An antibody Fv against a cupin domain from Pseudoxanthomonas dokdonensis

We started from an antibody Fv that sat with loops from both its heavy and light chains on the strands and loops of a cupin type-2 domain-containing protein from Pseudoxanthomonas dokdonensis. All the structures and binding effects here were computed, and none was observed in an experiment.

The target sequence: MPALAVQKMECAAGQEGDGGWQHPTKAVGEHPAVILGEVDLGQESIQQPGYFLRMRTVTVEPGGVIPYHSHGKRPGIFFMKHGQIKIYVDGCKMPLVLNEGDSVVEDHRIKHFARNETDDVAILLVADIHQ

The starting heavy and light chains: VH: QVQLVQSGGEVKKPGASVKVSCKASGYDFIYKALSWVRQAPGQGLEWMGWIVPLLGMTNYEQKFQGRVTMTTDTSTGTAYMELRSLTSDDTAVYYCARASRSYDPNGKEKYTVVWGQGTTVTVSS VL: DIQLTQSPDSLAVSLGERATINCKSSQSLDYGYSDRIELAWYQQKPGQPPKLLIYWASTRASGVPDRFSGSGSGTDFTLTISSLQAEDVAVYYCQQKEGRFTTFGGGTKVDIK

Structure prediction before any mutation:
Amino acid sequence: MPALAVQKMECAAGQEGDGGWQHPTKAVGEHPAVILGEVDLGQESIQQPGYFLRMRTVTVEPGGVIPYHSHGKRPGIFFMKHGQIKIYVDGCKMPLVLNEGDSVVEDHRIKHFARNETDDVAILLVADIHQ
Amino acid sequence: QVQLVQSGGEVKKPGASVKVSCKASGYDFIYKALSWVRQAPGQGLEWMGWIVPLLGMTNYEQKFQGRVTMTTDTSTGTAYMELRSLTSDDTAVYYCARASRSYDPNGKEKYTVVWGQGTTVTVSS
Amino acid sequence: DIQLTQSPDSLAVSLGERATINCKSSQSLDYGYSDRIELAWYQQKPGQPPKLLIYWASTRASGVPDRFSGSGSGTDFTLTISSLQAEDVAVYYCQQKEGRFTTFGGGTKVDIK
């Protein structure tokens, strides 16, 4: 089992490059996110009006897809609560494989899509800042 | 020691329904997809669909949509496949199967599939 | 819908000789949204459930003898038994998974000549 660690969305050494991935544009087997909580950052000491810190669960069926997207204005961290997800990141020839207990930082540089290529459900716990 | 043990064979008349059970043990039943596959006599394997017990997630092959219902009982670890409006073309051996990933000692991903023993359903008038 | 066509329907091979089974997909299994080819091979003997031999086109399942090998890409895939043994008499099926859906080939019966 991989050690529990916060991972960056970086290519493995020698895997930089264009993977040639076709970017899925529609969700498949992705259930509506369940919002666990939200903080209005305009009402907090950091005073960021129009910004919210939220936490949600995302559930992806076996064979499901989270479509291509960016984090330009939506930085976040997600944690694999259950199962496995593969993240296909622009600029990498191979996907990042995340297993239960792994977490990932998603910042402004990241454009990617994700697939559950297993026969198990994938459950992600996602914390992000959004407008 | 993953095991899938299915209910016994059944004889049905056309127009009836059949409900086959698959008792699962040795794995975390609630999160894992369980597939149903059938095989008519002398014919090949035909995938029918899968169910994940969590939230009752199902995915049926188009041919069976409207006639098949897959369910689970998480308290007993049992999956069920019900096929309605039977015809003689539904005579087959019905299997449950579970695919799974695991890691070998070197951390390399491996794939396994466990099959139930099969349940023969005969539809005759 | 992806269809898998196996050839030949049946095959007779002398003991110790090579058996070659082909599986052709109606569309490429080299998906632009996945790093893997989801193509598997199964062996089935009478009265028994199928047994997984090969997954991801060319990876041999645990406990499967090394005389079994899988190859291919795109639409054309092959299962090879390099030196046929008596216990290899069976029906062989290819299988693909496209996201959430699964398709099996029609099967190839292998007998001893």
């Amino acid at each position: 089992m991989p050690a529990l660690a916060v991972q960056k969305m970086e290519c493995a050494a020698g895997q930089e490059g264009d993977g040639g991935w076709q970017h899925p544009t529609k969700a498949v087997g992705e259930h509506p996110a369940v919002i666990l909580g939200e903080v209005d950052l305009g009402q907090e000491s950091i005073q960021q009006p129009g910004y919210f810190l939220r936490m949600r669960t995302v559930t992806v069926e076996p064979g499901g897809v989270i479509p291509y997207h960016s984090h330009g204005k939506r930085p976040g961290i997600f944690f694999m609560k259950h199962g496995q997800i593969k993240i296909y990141v622009d600029g990498c020839k191979m996907p990042l494989v995340l297993n239960e207990g792994d977490s990932v930082v998603e910042d402004h540089r990241i454009k990617h899509f994700a697939r559950n290529e297993t026969d198990d459900v994938a459950i992600l716990l996602v914390a992000d800042i959004h407008q | 020691q993953v095991q899938l043990v299915q209910s016994g064979g059944e004889v049905k008349k056309p127009g009836a329904s059949v409900k086959v059970s698959c008792k699962a043990s040795g794995y975390d039943f609630i999160y894992k997809a369980l597939s149903w596959v059938r095989q008519a006599p002398g014919q090949g394997l035909e995938w029918m669909g899968w169910i994940v017990p969590l939230l009752g997630m199902t995915n049926y092959e188009q041919k069976f949509q409207g006639r098949v219902t897959m369910t689970t009982d998480t308290s007993t670890g049992t999956a069920y496949m019900e096929l309605r409006s039977l015809t003689s073309d539904d005579t087959a051996v019905y299997y449950c199967a579970r695919a799974s990933r695991s890691y070998d000692p070197n951390g390399k991903e491996k794939y396994t599939v466990v099959w139930g023993q099969g349940t023969t359903v005969t539809v005759s008038s | 819908d992806i269809q898998l066509t196996q050839s030949p329907d049946s095959l007779a091979v002398s003991l110790g000789e090579r058996a070659t089974i082909n599986c052709k997909s109606s569309q490429s299994l080299d998906y632009g949204y996945s790093d893997r080819i989801e193509l598997a091979w199964y062996q089935q003997k009478p009265g028994q459930p199928p047994k997984l031999l090969i997954y991801w086109a060319s990876t041999r399942a645990s406990g499967v003898p090394d005389r079994f090998s899988g190859s291919g890409s795109g639409t054309d895939f092959t299962l090879t038994i390099s030196s046929l043994q008596a216990e290899d008499v069976a029906v062989y099926y290819c299988q693909q998974k496209e996201g959430r859906f699964t398709t099996f080939g029609g099967g190839t019966k292998v007998d001893i000549k």

Numbering runs sequentially along each chain, without an antibody numbering scheme. The target's acidic loop around D119 and D120 was held by a backbone hydrogen bond from heavy A33 and by salt bridges from heavy K32 and light K97. Next door, heavy Y31, L54 and M57 gathered around target V121. Heavy W50 and V52 covered target P62, light R100 paired with target E61, and the first light-chain loop lay along target K86, R115 and E117. This design was our first template, meaning the best so far, on which each candidate was built.

The first candidate carried heavy L55->K and R101->H with light Y31->K and G32->R, and its interaction with the target was predicted to be favoured. Heavy H101 stayed against target T118 but gave up the arginine's hydrogen bond to Q84. The other new side chains only brushed target T59 or Q22, while light R100 gained packing on target V28. Added positive charge may have suited this rather acidic surface, though no single change could be credited. This candidate became the template.

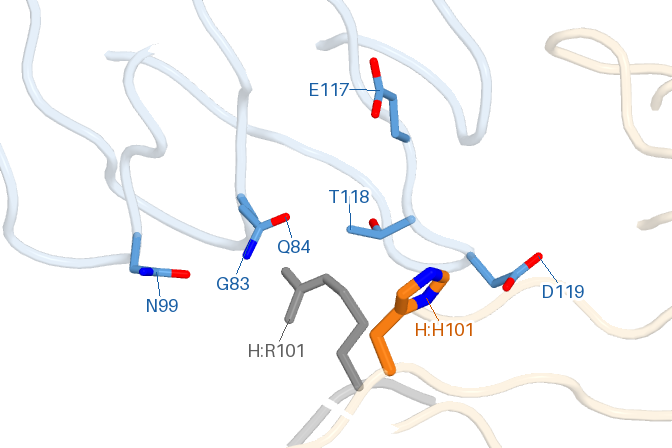
Heavy R101->H is shown near target Q84, T118 and D119, with the old side chain gray, the new one orange and target residues blue. In every panel, a dashed line is a polar contact in that particular model; the text goes by what most predictions agree on, which may be fewer bonds.

Next we examined heavy Y31->F with light S34->E and R100->K. Predicted binding was greatly diminished. Heavy F31 kept the tyrosine's contacts, and light K100 still paired with target E61, though it left V28. Light E34 lost the serine's hydrogen bond to target E117, and neighbouring light Y33 lost its backbone bond to target R115. Putting a larger, acidic side chain beside a glutamate plausibly unsettled the loop.

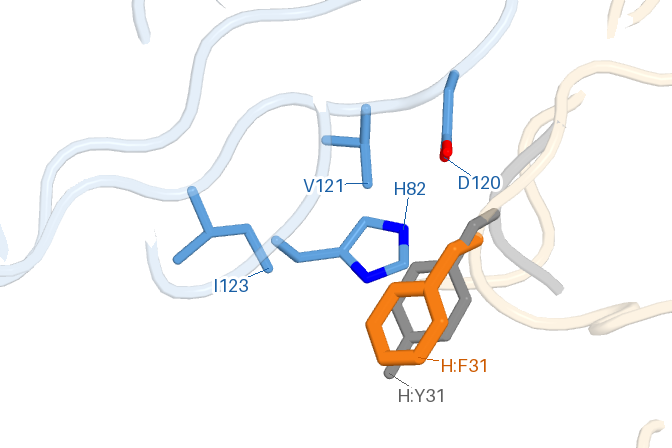
Heavy Y31->F is shown with target H82, V121 and I123.

The binder with heavy L54->I and light G99->I and R100->F was predicted to underperform the template badly. It could not be placed on the target with confidence, so we could only reason from the old contacts. Phenylalanine could not replace light R100's salt bridge to target E61, and isoleucine added bulk where light G99 had grazed target G63 and R115.

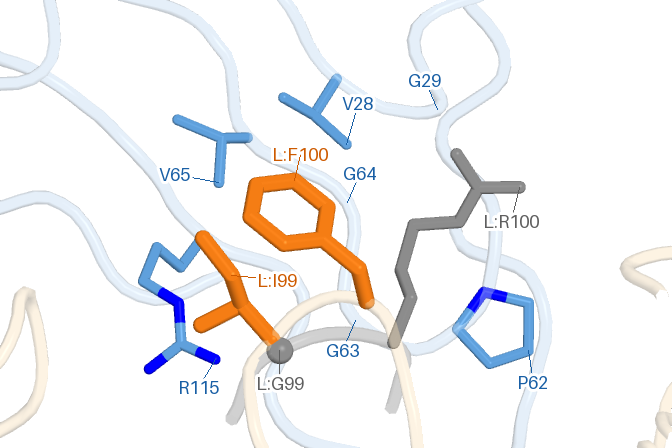
Light R100->F and G99->I are shown with target V28, P62, G63 and R115.

Heavy V52->D, K55->Q and H101->Q, together with light G99->K, yielded a binder expected to grip far less firmly than the template. No reliable arrangement emerged. Heavy V52 had rested on target P62, and an aspartate there would put a charge against a nonpolar ring, close to acidic E61. That was one possible cause among several.

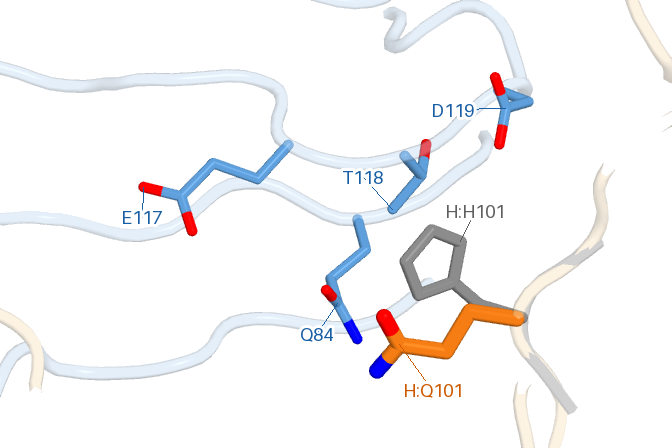
Heavy H101->Q is shown near target Q84, T118 and D119, with the variant laid onto the earlier design's pose.

Then came a binder carrying heavy K32->H, V52->L and Y111->H, which fell far below the template in predicted binding. Its position on the target was again uncertain. A mostly neutral histidine would be a poor substitute for heavy K32 in the salt bridge with target D120, and leucine may have been too long for valine's place on target P62.

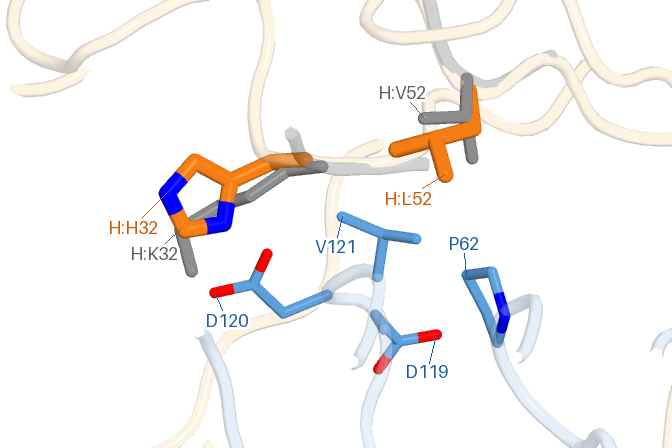
Heavy K32->H and V52->L are shown near target P62 and D120, with the variant laid onto the earlier design's pose.

If I had to sum up the prediction for heavy Y31->F and A33->P with light K31->Y, it would be much worse. We had no trustworthy complex to inspect, but the chemistry offered a suspect. Heavy A33 had made a backbone-to-backbone hydrogen bond with target D119, and proline has no amide hydrogen to donate.

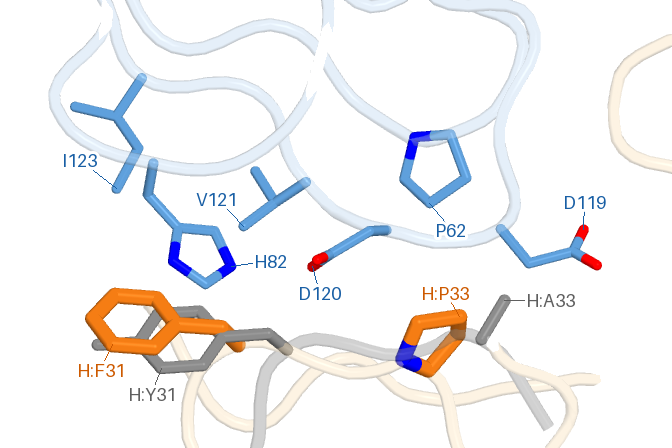
Heavy Y31->F and A33->P are shown with target H82, D119 and V121.

With heavy Y111->N and light D35->F and R100->H, the modelled interaction was disfavoured. Light F35 added packing on target M94 but gave up the aspartate's salt bridge to K86. Light H100 reduced the salt bridge with target E61 to a hydrogen bond, and heavy N111 lost a faint touch on target D119. The extra nonpolar contact apparently did not make up for the missing charge pairs.

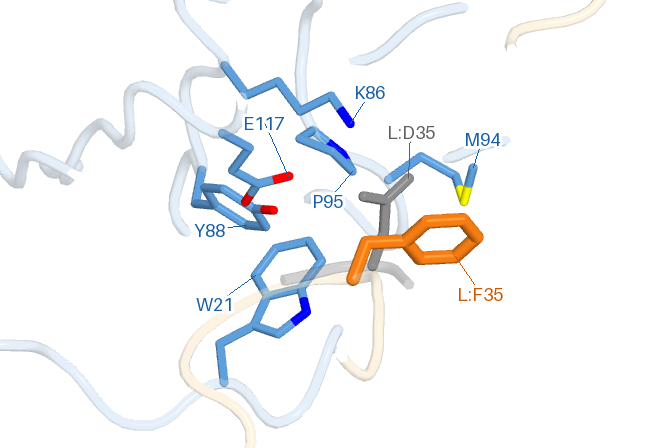
Light D35->F is shown with target K86, Y88, M94 and P95.

We then looked at heavy A99->N and Y111->S with light D35->M, and computed binding was diminished. Methionine, like phenylalanine, reached target M94 at the price of the K86 salt bridge. Both heavy-chain positions loosened their contact with target D119, and light S34 lost its bond to target E117. Removing light D35's acid from beside E117 might have seemed attractive, but neither candidate that did so had come out ahead.

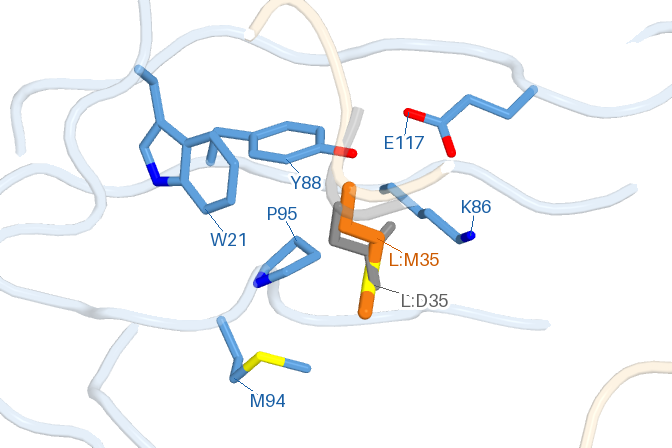
Light D35->M is shown with target K86, M94, P95 and E117.

The candidate with heavy D28->E, Y31->I and W50->Y and light Y33->K was expected to underperform the template. Heavy I31 still held target V121 but no longer reached H82 or I123. Light K33 kept the backbone bond to target R115 without the ring's packing, and heavy Y50 traded packing on target E61 for a hydrogen bond. Heavy position 28 stayed clear of the target. The lost aromatic surface seemed the likeliest cost.

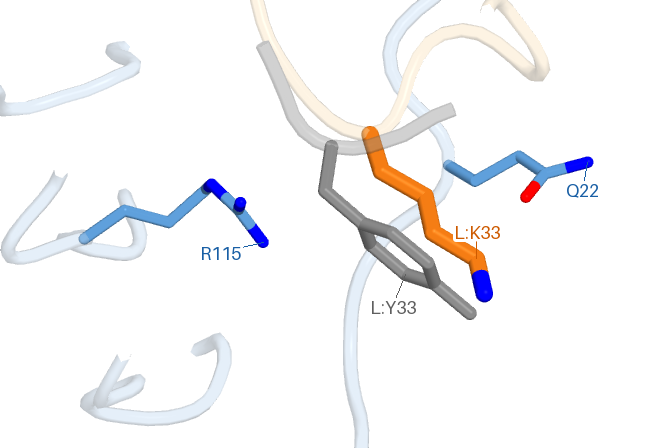
Light Y33->K is shown with target Q22 and R115.

Heavy G56->S and P105->S with light E98->D gave a binder predicted to grip more firmly than the template. None of these positions made steady contact with the target, before or after. Heavy Y103 gained packing on target N99, perhaps through a shift in its loop, but the contacts did not really explain the improvement. This candidate became the new template.

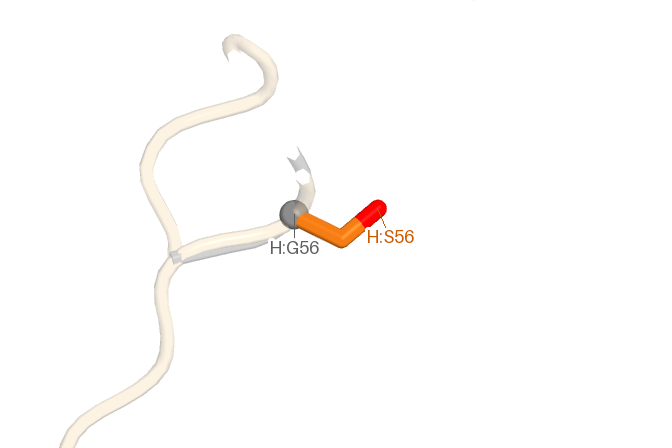
Heavy G56->S is shown, with no target residue close enough to be drawn.

Another candidate carried heavy Y31->N, L54->Y and Y103->M with light R32->I, and it trailed the template in modelled binding. Heavy M103 lost the tyrosine's hydrogen bonds to target Q84 and N99, having no hydroxyl to offer. Heavy N31 let go of target I123, while heavy Y54 moved from target V121 to T59 and I123. Light I32 packed on target Q22 but lost the backbone bond there. The missing polar contacts probably mattered.

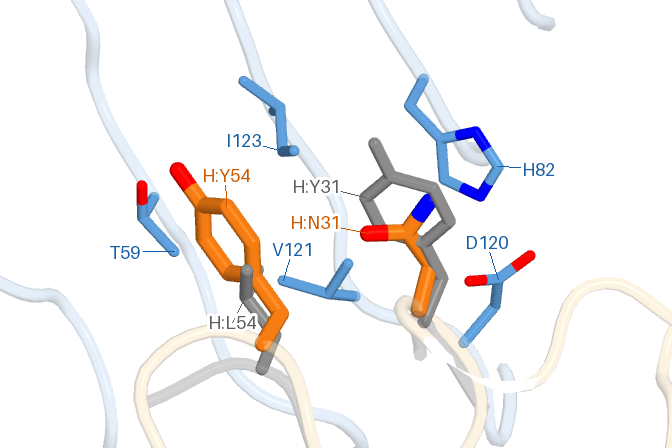
Heavy Y31->N and L54->Y are shown with target T59, H82, V121 and I123.

For heavy W50->Y and A99->Y with light R32->K and S34->I, my summary of the prediction would be far worse. Light I34 could not keep serine's hydrogen bond to target E117, light K32 lost the backbone bond to target Q22, and light Y33 lost its own to target R115. Heavy Y50 bonded to target E61 but left P62, while heavy Y99 still lay on target D119. As with glutamate earlier, replacing light S34 coincided with a loosening of its loop.

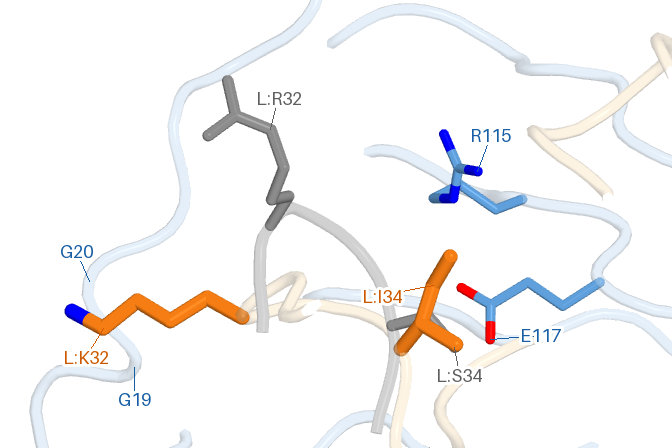
Light R32->K and S34->I are shown near target G20, R115 and E117, with the old binder laid onto the new pose.

Under heavy Y31->N with light S34->L and R100->A, interaction was predicted to be strongly disfavoured. No convincing placement was found. Leucine could not hydrogen-bond to target E117, nor could alanine pair with target E61. Heavy N31 had already appeared in a candidate that kept its seat, which pointed tentatively toward the light-chain changes.

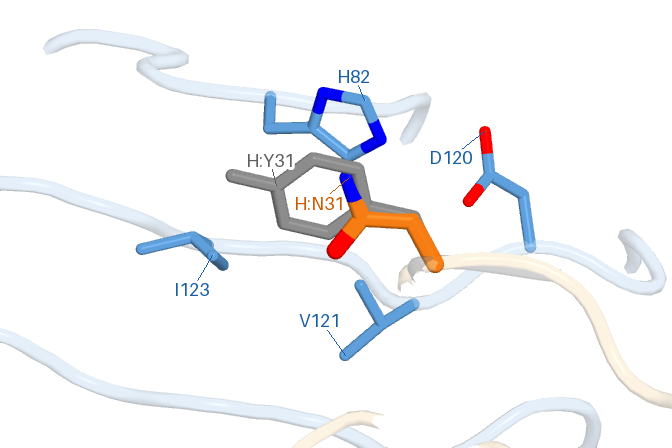
Heavy Y31->N is shown with target H82, V121 and I123.

We also examined heavy A99->S with light K31->N and R100->K, and the expected binding was reduced. Heavy S99 gained a hydrogen bond to target D119, and light N31 just reached target R115. Light K100, however, made no steady contact, giving up target V28, E61 and G63. Lysine had kept the salt bridge once and lost it here, suggesting that arginine's reach and flat head group mattered alongside its charge.

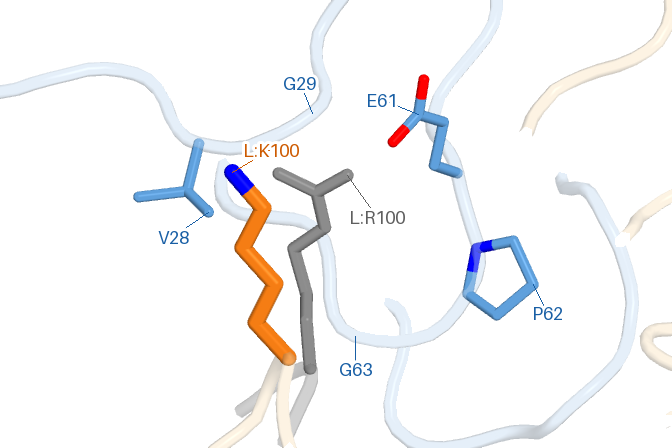
Light R100->K is shown with target V28, E61 and G63.

The binder with heavy K55->Q and M57->N and light D35->Y and R100->W was computed to fall well short of the template. Its binding geometry remained unresolved. The changes removed the charges that had paired with target K86 and E61, and put a short polar side chain where heavy M57 had lain across target H31, E61 and V121. Any of these could have contributed.

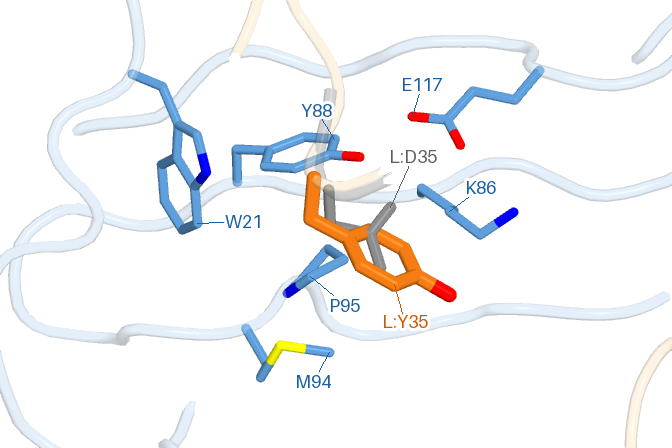
Light D35->Y is shown with target K86, Y88, P95 and E117.

Heavy M57->F, Y103->I and Y111->H produced a binder with a weaker predicted grip than the template. Heavy F57 picked up target T59 but left V121, and heavy H111 grazed target D119 as the tyrosine had. Heavy I103 lost the hydrogen bonds to target Q84 and N99, just as methionine had, again suggesting that this spot wanted a polar tip.

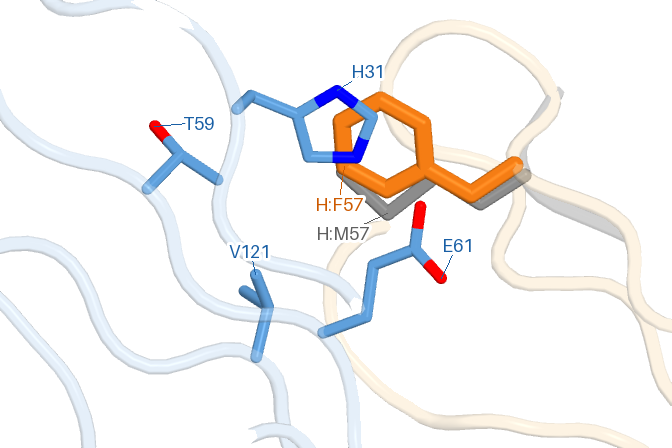
Heavy M57->F is shown with target H31, T59, E61 and V121.

The best design overall therefore carried heavy L55->K, G56->S, R101->H and P105->S, with light Y31->K, G32->R and E98->D. It was predicted to bind better than the start, and its modelled interface was moderately confident.

Its sequence: VH: QVQLVQSGGEVKKPGASVKVSCKASGYDFIYKALSWVRQAPGQGLEWMGWIVPLKSMTNYEQKFQGRVTMTTDTSTGTAYMELRSLTSDDTAVYYCARASHSYDSNGKEKYTVVWGQGTTVTVSS VL: DIQLTQSPDSLAVSLGERATINCKSSQSLDKRYSDRIELAWYQQKPGQPPKLLIYWASTRASGVPDRFSGSGSGTDFTLTISSLQAEDVAVYYCQQKDGRFTTFGGGTKVDIK

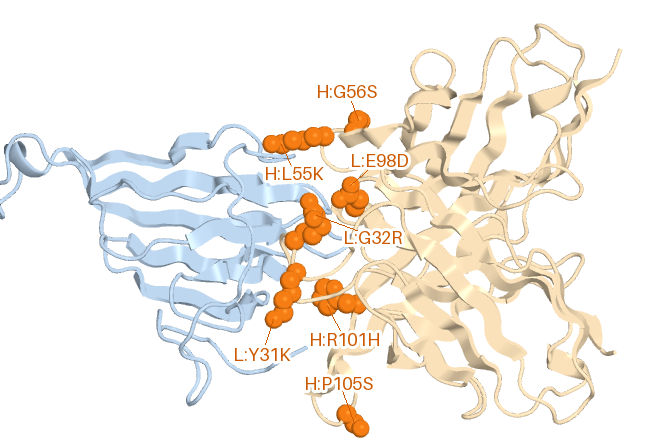
The whole final complex is shown with the target pale blue, the binder pale orange and side chains that differ from the start as orange spheres.

So what did this target want? Changes always came in groups, so the lessons were inferences. The predictions favoured keeping the charge pairs: heavy K32 and light K97 for target D120 and D119, light R100 for target E61, and light D35 for target K86. They favoured a small hydroxyl at light 34 for target E117, tyrosine at heavy 103 for target Q84 and N99, and an ordinary backbone amide at heavy 33. For packing, they favoured heavy Y31, L54 and M57 around target V121, heavy W50 and V52 over target P62, and light Y33 against target R115.

Candidates that traded salt bridges for nonpolar bulk, enlarged light 34 or put proline at heavy 33 all fared worse in the predictions. The predicted gains came from changes at the rim of the interface or away from it, with the central contacts left in place.